Binder edits against a dienelactone hydrolase domain-containing protein

The target is a dienelactone hydrolase domain-containing protein from an unclassified Bradyrhizobium.

Target sequence: MAKWLPIVRQACIAALALVCARAMPTHAAETAPQELTVSAADASLVIKLFAARHEGKRPAVIILHGGQGLEKFYAAYSRYAEALSALGIDAVLLPYYDEVDRRIMASADRSIRQSYFAEHLPIWSARVREVASYLARRQDWSGKTGLLGFSNGGFLAVASAASDPEISALVVFYAGSPAPP

Starting minibinder: GEEYLVVKVKPDDEILKEAKEVLEDEDASEEEVREQGISILYKDPDTLEFAIKAFAAIFIILKYLN

Folding the sequences together gives this model.
């Protein structure tokens, strides 16, 4: 059983009430995500930014996909990004697999996937760091960037946060075992 | 260095149903996913509030989509 501190429980209730009060735009206009290129030392990263529907300074969240990559479940990850955008958070879908990564991580052999993931964790963490740095340079950045990771992306979120002080919060949905930092 | 505080949250059936699609490809059983649940990591009360808001975004999707 998770131990809920009274303050955390109250904050959860307050956040849910506040979200419900804000979750009624009179027109749910779909906003096409922006494709932005983030220059890295050896590569260009093409991210999808779902800009917050809110003026002023805004926090950012980078969504880190699970083991099967971003494209297979793009509709689900886009729904998460759209929900964040509606709450005033700039949401980024980060395709941290390249073409070779996608092919190998599609292997039916779990040990191949696990070994490959472990070997490439530093490379993918560097990509997260570069995207976080890019977001921190944007004019309307509030000073907060968080990571939202699913499965293998949750493990990547923890690893990235351990080495990047610009990351201020994480939400990790099942990180794979045994992967504490 | 900086350290994170951790709150573990067990997802209810509605959250698991929404996340099932993106988690189905892992070698984990539904029991393992439910047991590990959701971890919220933060540094101070301001970042906890930010993390809870981000988590709540997923929960609202589940309520609107049934």
């Amino acid at each position: 059983m998770a131990k809920w501190l009274p303050i955390v429980r109250q904050a959860c209730i307050a956040a849910l009430a506040l979200v419900c009060a804000r979750a009624m735009p009179t027109h749910a206009a779909e906003t096409a995500p922006q494709e932005l290129t983030v220059s890295a030392a050896d590569a260009s990263l093409v991210i999808k930014l779902f800009a917050a529907r809110h003026e002023g300074k805004r926090p950012a969240v980078i969504i880190l996909h699970g083991g099967q990559g971003l494209e297979k479940f793009y509709a689900a990850y886009s729904r998460y990004a759209e929900a964040l955008s509606a709450l005033g958070i700039d949401a980024v879908l980060l395709p941290y697999y390249d073409e070779v990564d996608r092919r190998i991580m599609a292997s039916a052999d779990r040990s191949i996937r696990q070994s490959y993931f472990a070997e490439h964790l530093p490379i993918w963490s560097a990509r997260v760091r570069e995207v976080a740095s890019y977001l921190a340079r944007r004019q309307d950045w509030s000073g907060k960037t968080g990571l939202l990771g699913f499965s293998n992306g949750g493990f990547l979120a923890v690893a990235s946060a351990a080495s990047d002080p610009e990351i201020s919060a994480l939400v990790v949905f099942y990180a794979g075992s045994p992967a504490p930092p | 260095g900086e350290e994170y505080l951790v709150v573990k949250v067990k997802p209810d059936d509605e959250i698991l149903k929404e996340a099932k699609e993106v988690l189905e490809d892992e070698d984990a059983s539904e029991e393992e996913v439910r047991e590990q649940g959701i971890s919220i990591l933060y540094k101070d009360p301001d970042t906890l509030e930010f993390a809870i808001k981000a988590f709540a975004a997923i929960f609202i999707i589940l309520k609107y989509l049934n």

All structures and outcomes here are computed predictions of binding, not measurements.

1. What does Y4V/D27E, at two binder loop positions, do to the starting design, our first parent? Result: It ranks far worse. In the parent, Tyr4 rests against the target's Ala161 and Leu170 and hydrogen-bonds to the Ile167 backbone, while Asp27 forms salt bridges with the target's Arg110 and Arg113. The variant has no reliable predicted placement. Valine lacks tyrosine's ring and hydroxyl, and glutamate keeps the charge but reaches farther; this round cannot separate their effects.

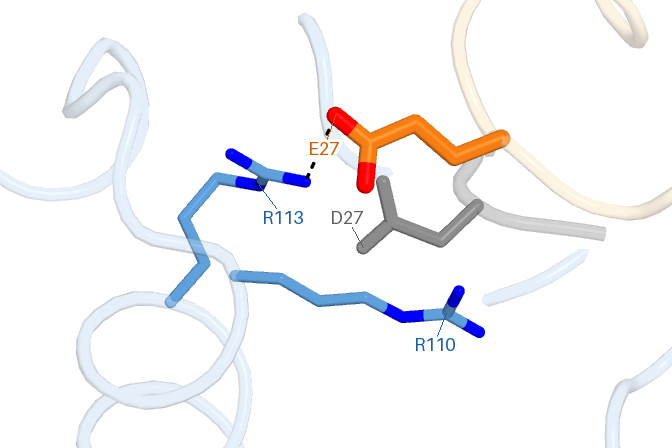
D27E near the target's Arg110 and Arg113, with the old side chain in gray, the new one in orange and target residues in blue. Throughout, dashed lines are the polar contacts of just the one model drawn; the text goes by what most predictions agree on, which may be fewer bonds.

2. How does Y4D fare alone, near the binder's N-terminus? Result: It is predicted to impair binding severely. The model no longer settles on a binding mode. Aspartate is short and charged, a poor substitute for a ring lying against the target's nonpolar Ala161 and Leu170. Both replacements of Tyr4 remove that ring and its hydroxyl, which suggests that tyrosine anchors this end of the binder.

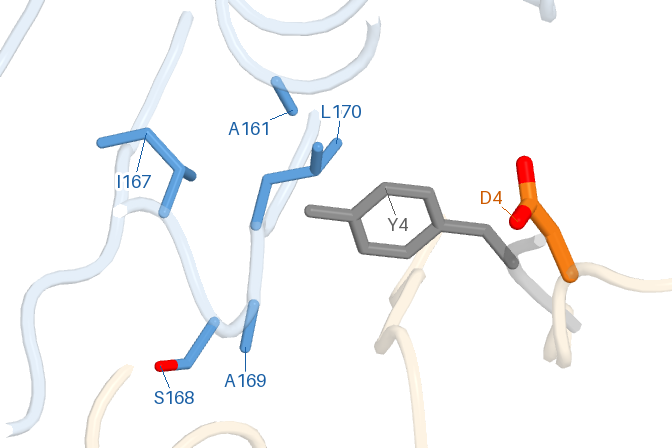
Y4D with the target's Ala161, Ile167 and Leu170.

3. What follows from I38S, in the binder's second strand? Result: The variant underperforms badly in silico. Ile38 lies against the target's Phe173, between binder residues Gly37 and Ser39, whose backbones pair with the target's Tyr174 and Val172. With serine, the complex cannot be modelled with confidence. A small polar side chain probably removes the hydrophobic support for this strand pairing.

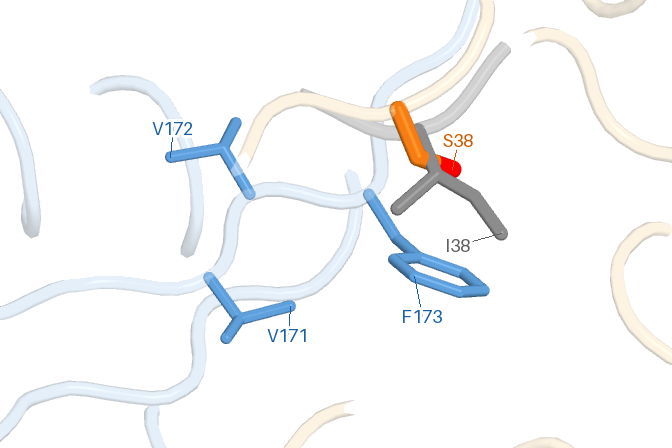
I38S beside the target's Val171, Val172 and Phe173.

4. How does V7I/A57L, enlarging side chains in the first strand and third helix, compare with the parent? Result: It ranks worse. Binder position 7 has no stable target contact either way. Ala57 fits against the target's Ala83, Leu84 and Leu87, but leucine keeps only Leu87. The binder's Lys53 also loses its packing against the target's Leu87 and Ile89, despite gains elsewhere. Leucine may be too bulky here, though V7I could contribute.

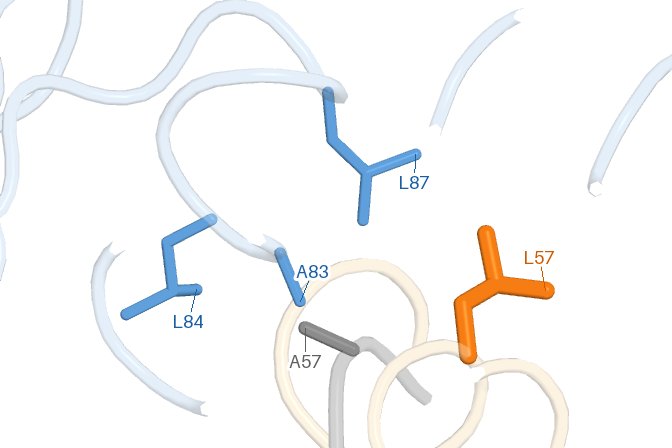
A57L facing the target's Ala83, Leu84 and Leu87.

5. What happens with A19R/A57D, which adds charges to the first and third helices? Result: The pair is predicted to destabilize the complex. The variant's placement is uncertain. Ala19 has no regular target partner in the parent, whereas aspartate at 57 would put a charge against the target's Ala83, Leu84 and Leu87. Both substitutions at 57 are consistent with a preference for a small nonpolar residue, but neither is tested alone.

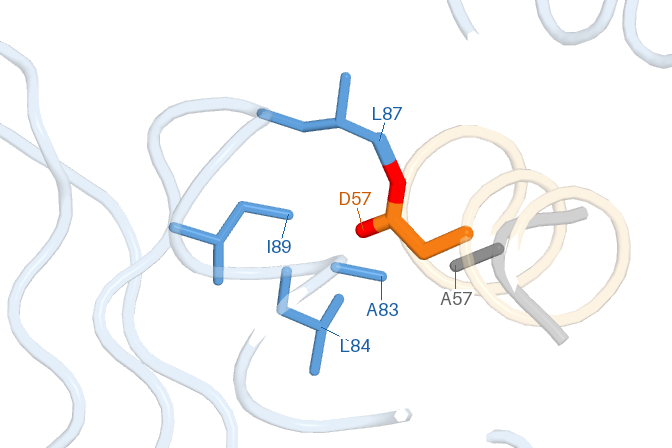
A57D with the target's Ala83, Leu84, Leu87 and Ile89.

6. What is the effect of F50G/K53R, both in the third helix? Result: The design underperforms the parent in silico. Phe50 fills a broad target patch that includes Pro59, Val61, Ile89, Lys144 and Ala169; glycine holds none of it. Arg53 retains lysine's hydrogen bond to the target's Leu87 backbone but not its packing against Leu87 and Ile89, and the binder shifts. Losing the ring, with glycine's tendency to loosen helices, is a plausible cause, although the edits are not separated.

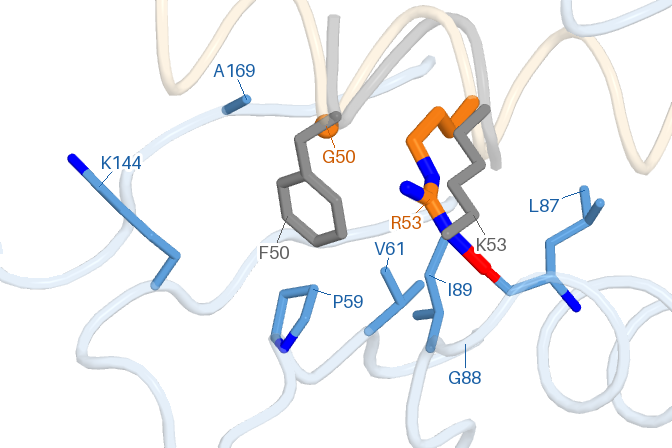
F50G/K53R with the target's Pro59, Val61, Leu87, Ile89 and Lys144.

7. Where does E2R/L23P, in the N-terminal loop and first helix, leave the design? Result: It ranks far below the parent. Glu2 only grazes the target's Pro165, while Leu23 nestles against the target's Phe150, Ser151 and Phe173. No dependable pose emerges after the edits. Proline could disturb both this packing and the helix backbone, but the charge reversal at 2 cannot be ruled out.

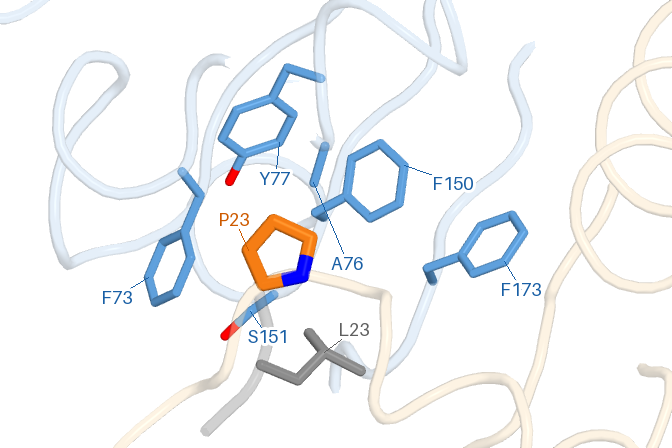
L23P among the target's Phe73, Tyr77, Phe150, Ser151 and Phe173.

8. How does E18D, shortening an acid in the first helix, perform? Result: Predicted binding is essentially unchanged. Glu18 just brushes the target's Arg79, and aspartate brushes Arg79 and Tyr80. With the charge preserved and so little contact at stake, side-chain length seems unimportant. The parent is kept.

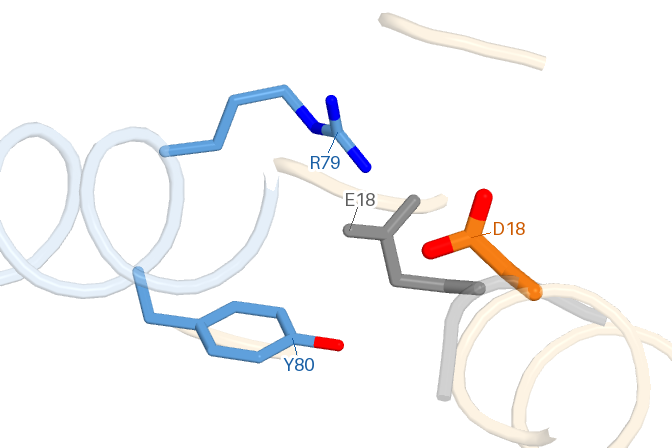
E18D near the target's Arg79 and Tyr80.

9. What does K43E, in the loop after the second strand, do? Result: It is predicted to destabilize the complex strongly. Lys43 hydrogen-bonds to the backbone of the target's Pro165 and Ile167 and leans on Ser168. Lysine can donate hydrogen bonds to backbone carbonyls, whereas charged glutamate cannot and would be repelled by those oxygens. That may explain why the variant finds no convincing position.

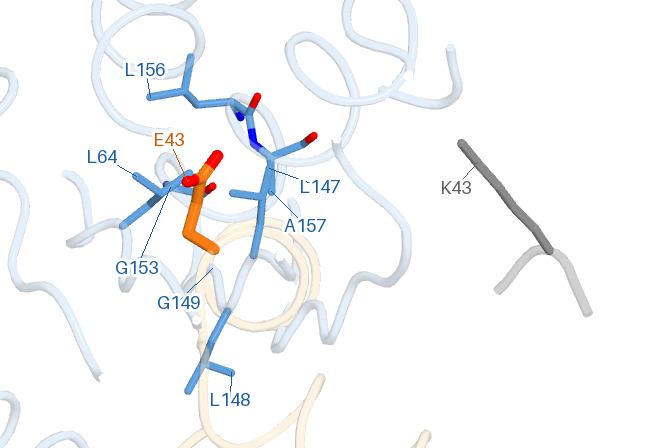
K43E, with the variant laid onto the parent's pose, and target residues including Leu64, Leu147, Leu148 and Leu156.

10. How does E21R, reversing a charge in the first helix, turn out? Result: It ranks about level with the parent. Glu21 sits against the target's Phe73, which arginine hardly reaches. The binder shifts: its Val22 leaves the target's Tyr77, while its Ile58 meets Phe150 and its Leu65 gains a backbone hydrogen bond to Arg79. Gains and losses may offset each other, and the edit is not kept.

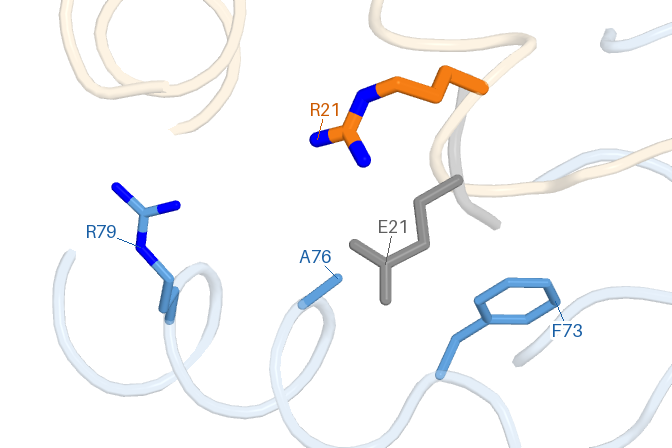
E21R with the target's Phe73, Ala76 and Arg79.

11. What comes of V33L/K43V, in the second helix and the loop after the second strand? Result: These edits are predicted to impair binding. The parent's Val33 contacts the target's Tyr174, but the variant's pose is too uncertain to show whether leucine does. Valine at 43 has no side-chain donor for the target's Pro165 and Ile167 backbone. That fits round 9, though the share due to V33L is unknown.

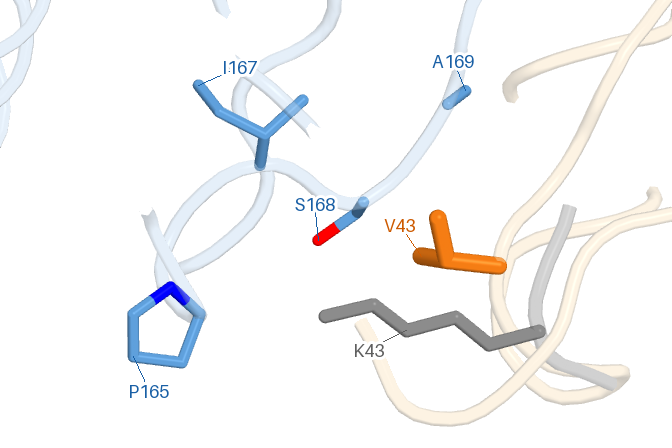
K43V beside the target's Pro165, Ile167 and Ser168.

12. How does L16K, in the first helix, rank? Result: Far worse than the parent. Leu16 makes no lasting contact with the target, yet lysine leaves the model without a trustworthy complex. The contacts do not explain this. Perhaps a nonpolar residue here supports the binder's own fold.

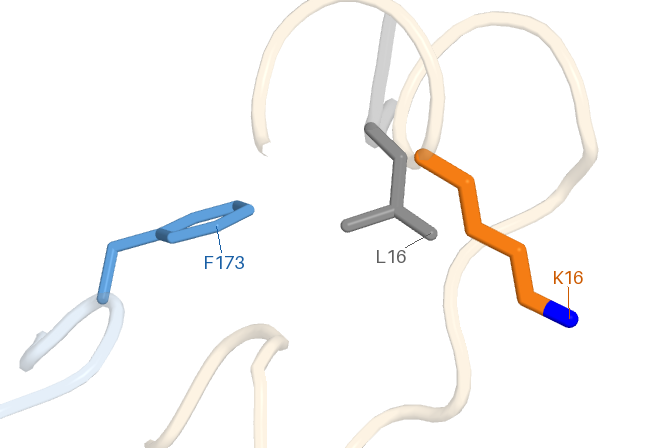
L16K, with the variant laid onto the parent's pose, and the target's Phe173.

13. What does L41I, in the second strand, change? Result: It performs much like the parent in silico. Both isomers contact the target's Leu170 and pair with its backbone. Elsewhere, the binder's Ala19 replaces Ala28 against the target's Tyr174, and its Ile58 reaches Phe150. Side-chain branching appears to matter little while the strand pairing survives, and the parent stays.

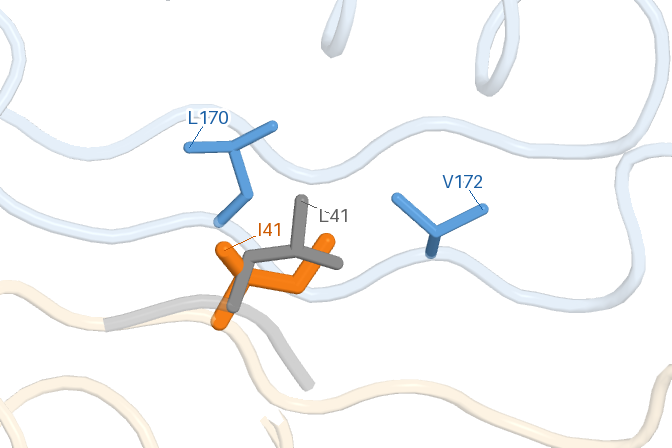
L41I against the target's Leu170 and Val172.

14. How does A54V, in the third helix, fare? Result: It is predicted to improve binding greatly and becomes the new parent. Ala54 only skims the target's Val61, Leu84 and Val171, while valine makes firm contact with Leu84 and Val171. Its extra methyl groups probably fill a hydrophobic gap. The binder also shifts, and its Asp46 gains a salt bridge with the target's Lys144. Some contacts lapse, including that of the binder's Lys43 with the target's Ser168 and of its Ala57 with Ala83.

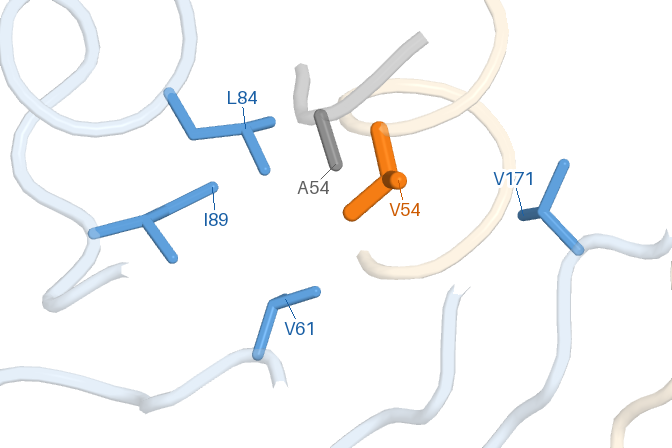
A54V among the target's Val61, Leu84, Ile89 and Val171.

15. With Val54 in place, what does I58S do one helical turn along? Result: The variant ranks worse. Ile58 is wedged among the target's Tyr80, Leu148 and Phe173, but serine loses Leu148 and has only faint contact with the rings. The binder's Ala57 gains the target's Ala83 and Leu84, apparently too little to make up for the lost hydrophobic bulk.

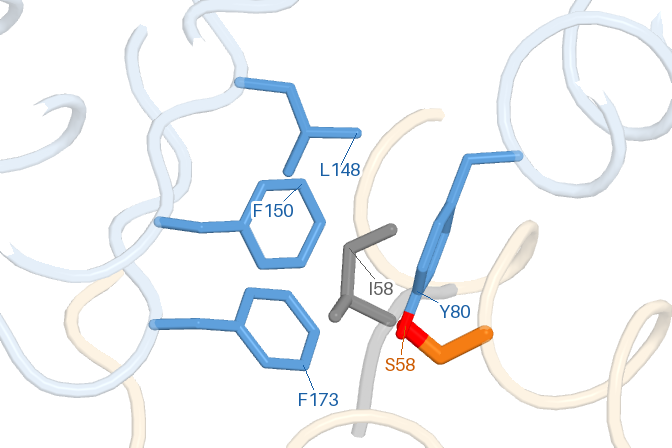
I58S with the target's Tyr80, Leu148, Phe150 and Phe173.

16. What is the effect of L41F, placing a ring on the second strand? Result: The predicted stability of the complex hardly changes. Phenylalanine preserves leucine's packing and backbone pairing with the target's Leu170, and extends to Val158, Val172, Pro178, Pro180 and Pro181. Why this brings no benefit is unclear from the contacts, but a wider footprint need not rank better. Leucine is retained.

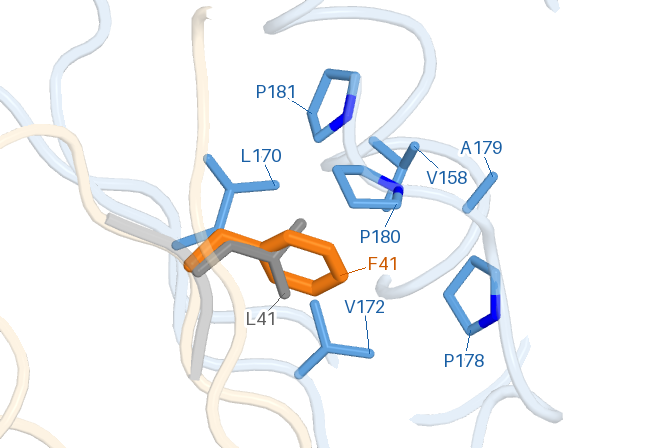
L41F with the target's Val158, Leu170, Val172, Pro178, Pro180 and Pro181.

17. How does S39D/K43V, in the second strand and the following loop, compare? Result: It underperforms by a wide margin in silico. Asp39 keeps serine's backbone pairing with the target's Val172, but brings a charge beside that nonpolar residue. Val43 loses lysine's hydrogen bonds to the target's Pro165 and Ile167 and merely grazes Ser168. The binder moves, and its Asp46 parts from the target's Lys144. Losing the lysine is a likely factor, given rounds 9 and 11, though S39D may add to the cost.

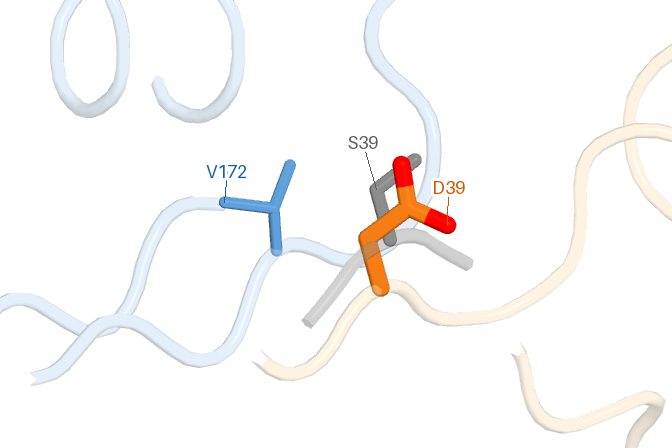
S39D beside the target's Val172.

18. What follows from L16V/F59K, in the first and third helices? Result: The design outperforms the parent in silico, and both edits are kept. Neither position holds a steady target contact before or after. Elsewhere, the binder's Glu2 gains a backbone hydrogen bond with the target's Ala162, its Ile15 meets Phe173 and its Glu24 forms a salt bridge with Lys72, while a few other contacts fade. The benefit is presumably indirect and cannot be assigned to either edit. Unlike the lysine in round 12, valine keeps position 16 nonpolar.

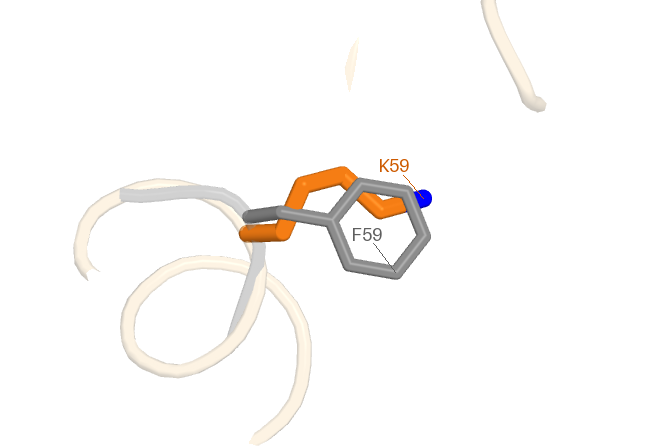
F59K, with no target residue close enough to be drawn.

The best design overall carries L16V/A54V/F59K and ranks far better than the start, with a confidently predicted interface.

Final sequence: GEEYLVVKVKPDDEIVKEAKEVLEDEDASEEEVREQGISILYKDPDTLEFAIKVFAAIKIILKYLN

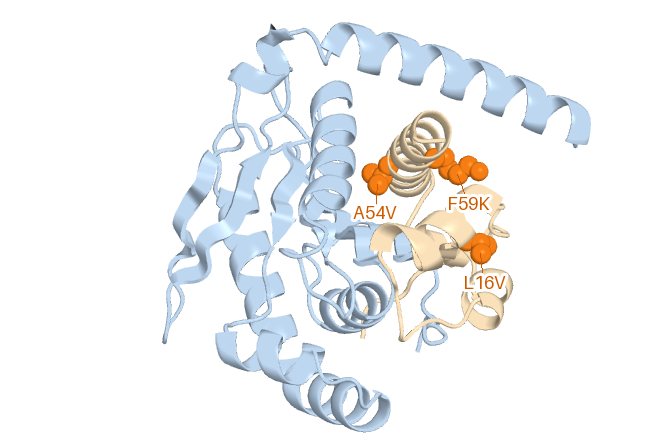
The whole final complex, with the target in pale blue, the binder in pale orange and side chains that differ from the start as orange spheres.

The predictions favor a binder that pairs a strand with the target's Leu170 to Tyr174 and covers the neighboring hydrophobic surface with a helix. On the strand, binder position 38 needs a nonpolar side chain against the target's Phe173, while 41 accepts leucine, isoleucine or phenylalanine. On the helix, the best-supported choices are valine at 54, against the target's Leu84 and Val171, and isoleucine at 58, against Tyr80, Leu148 and Phe173. Paired edits also suggest keeping a ring at 50 and alanine at 57.

Around this core, the predictions favor the binder's Tyr4 and Lys43, whose side chains can donate hydrogen bonds to the target's backbone at Pro165 or Ile167. Acidic binder residues face the target's Lys72, Arg110, Arg113 and Lys144 in the final model, though none of these salt bridges is tested alone. Binder positions 18 and 21 tolerate the changes tried. The edits to avoid are serine at 38 or 58, loss of Tyr4 or Lys43, lysine at 16 and, less certainly, proline at 23.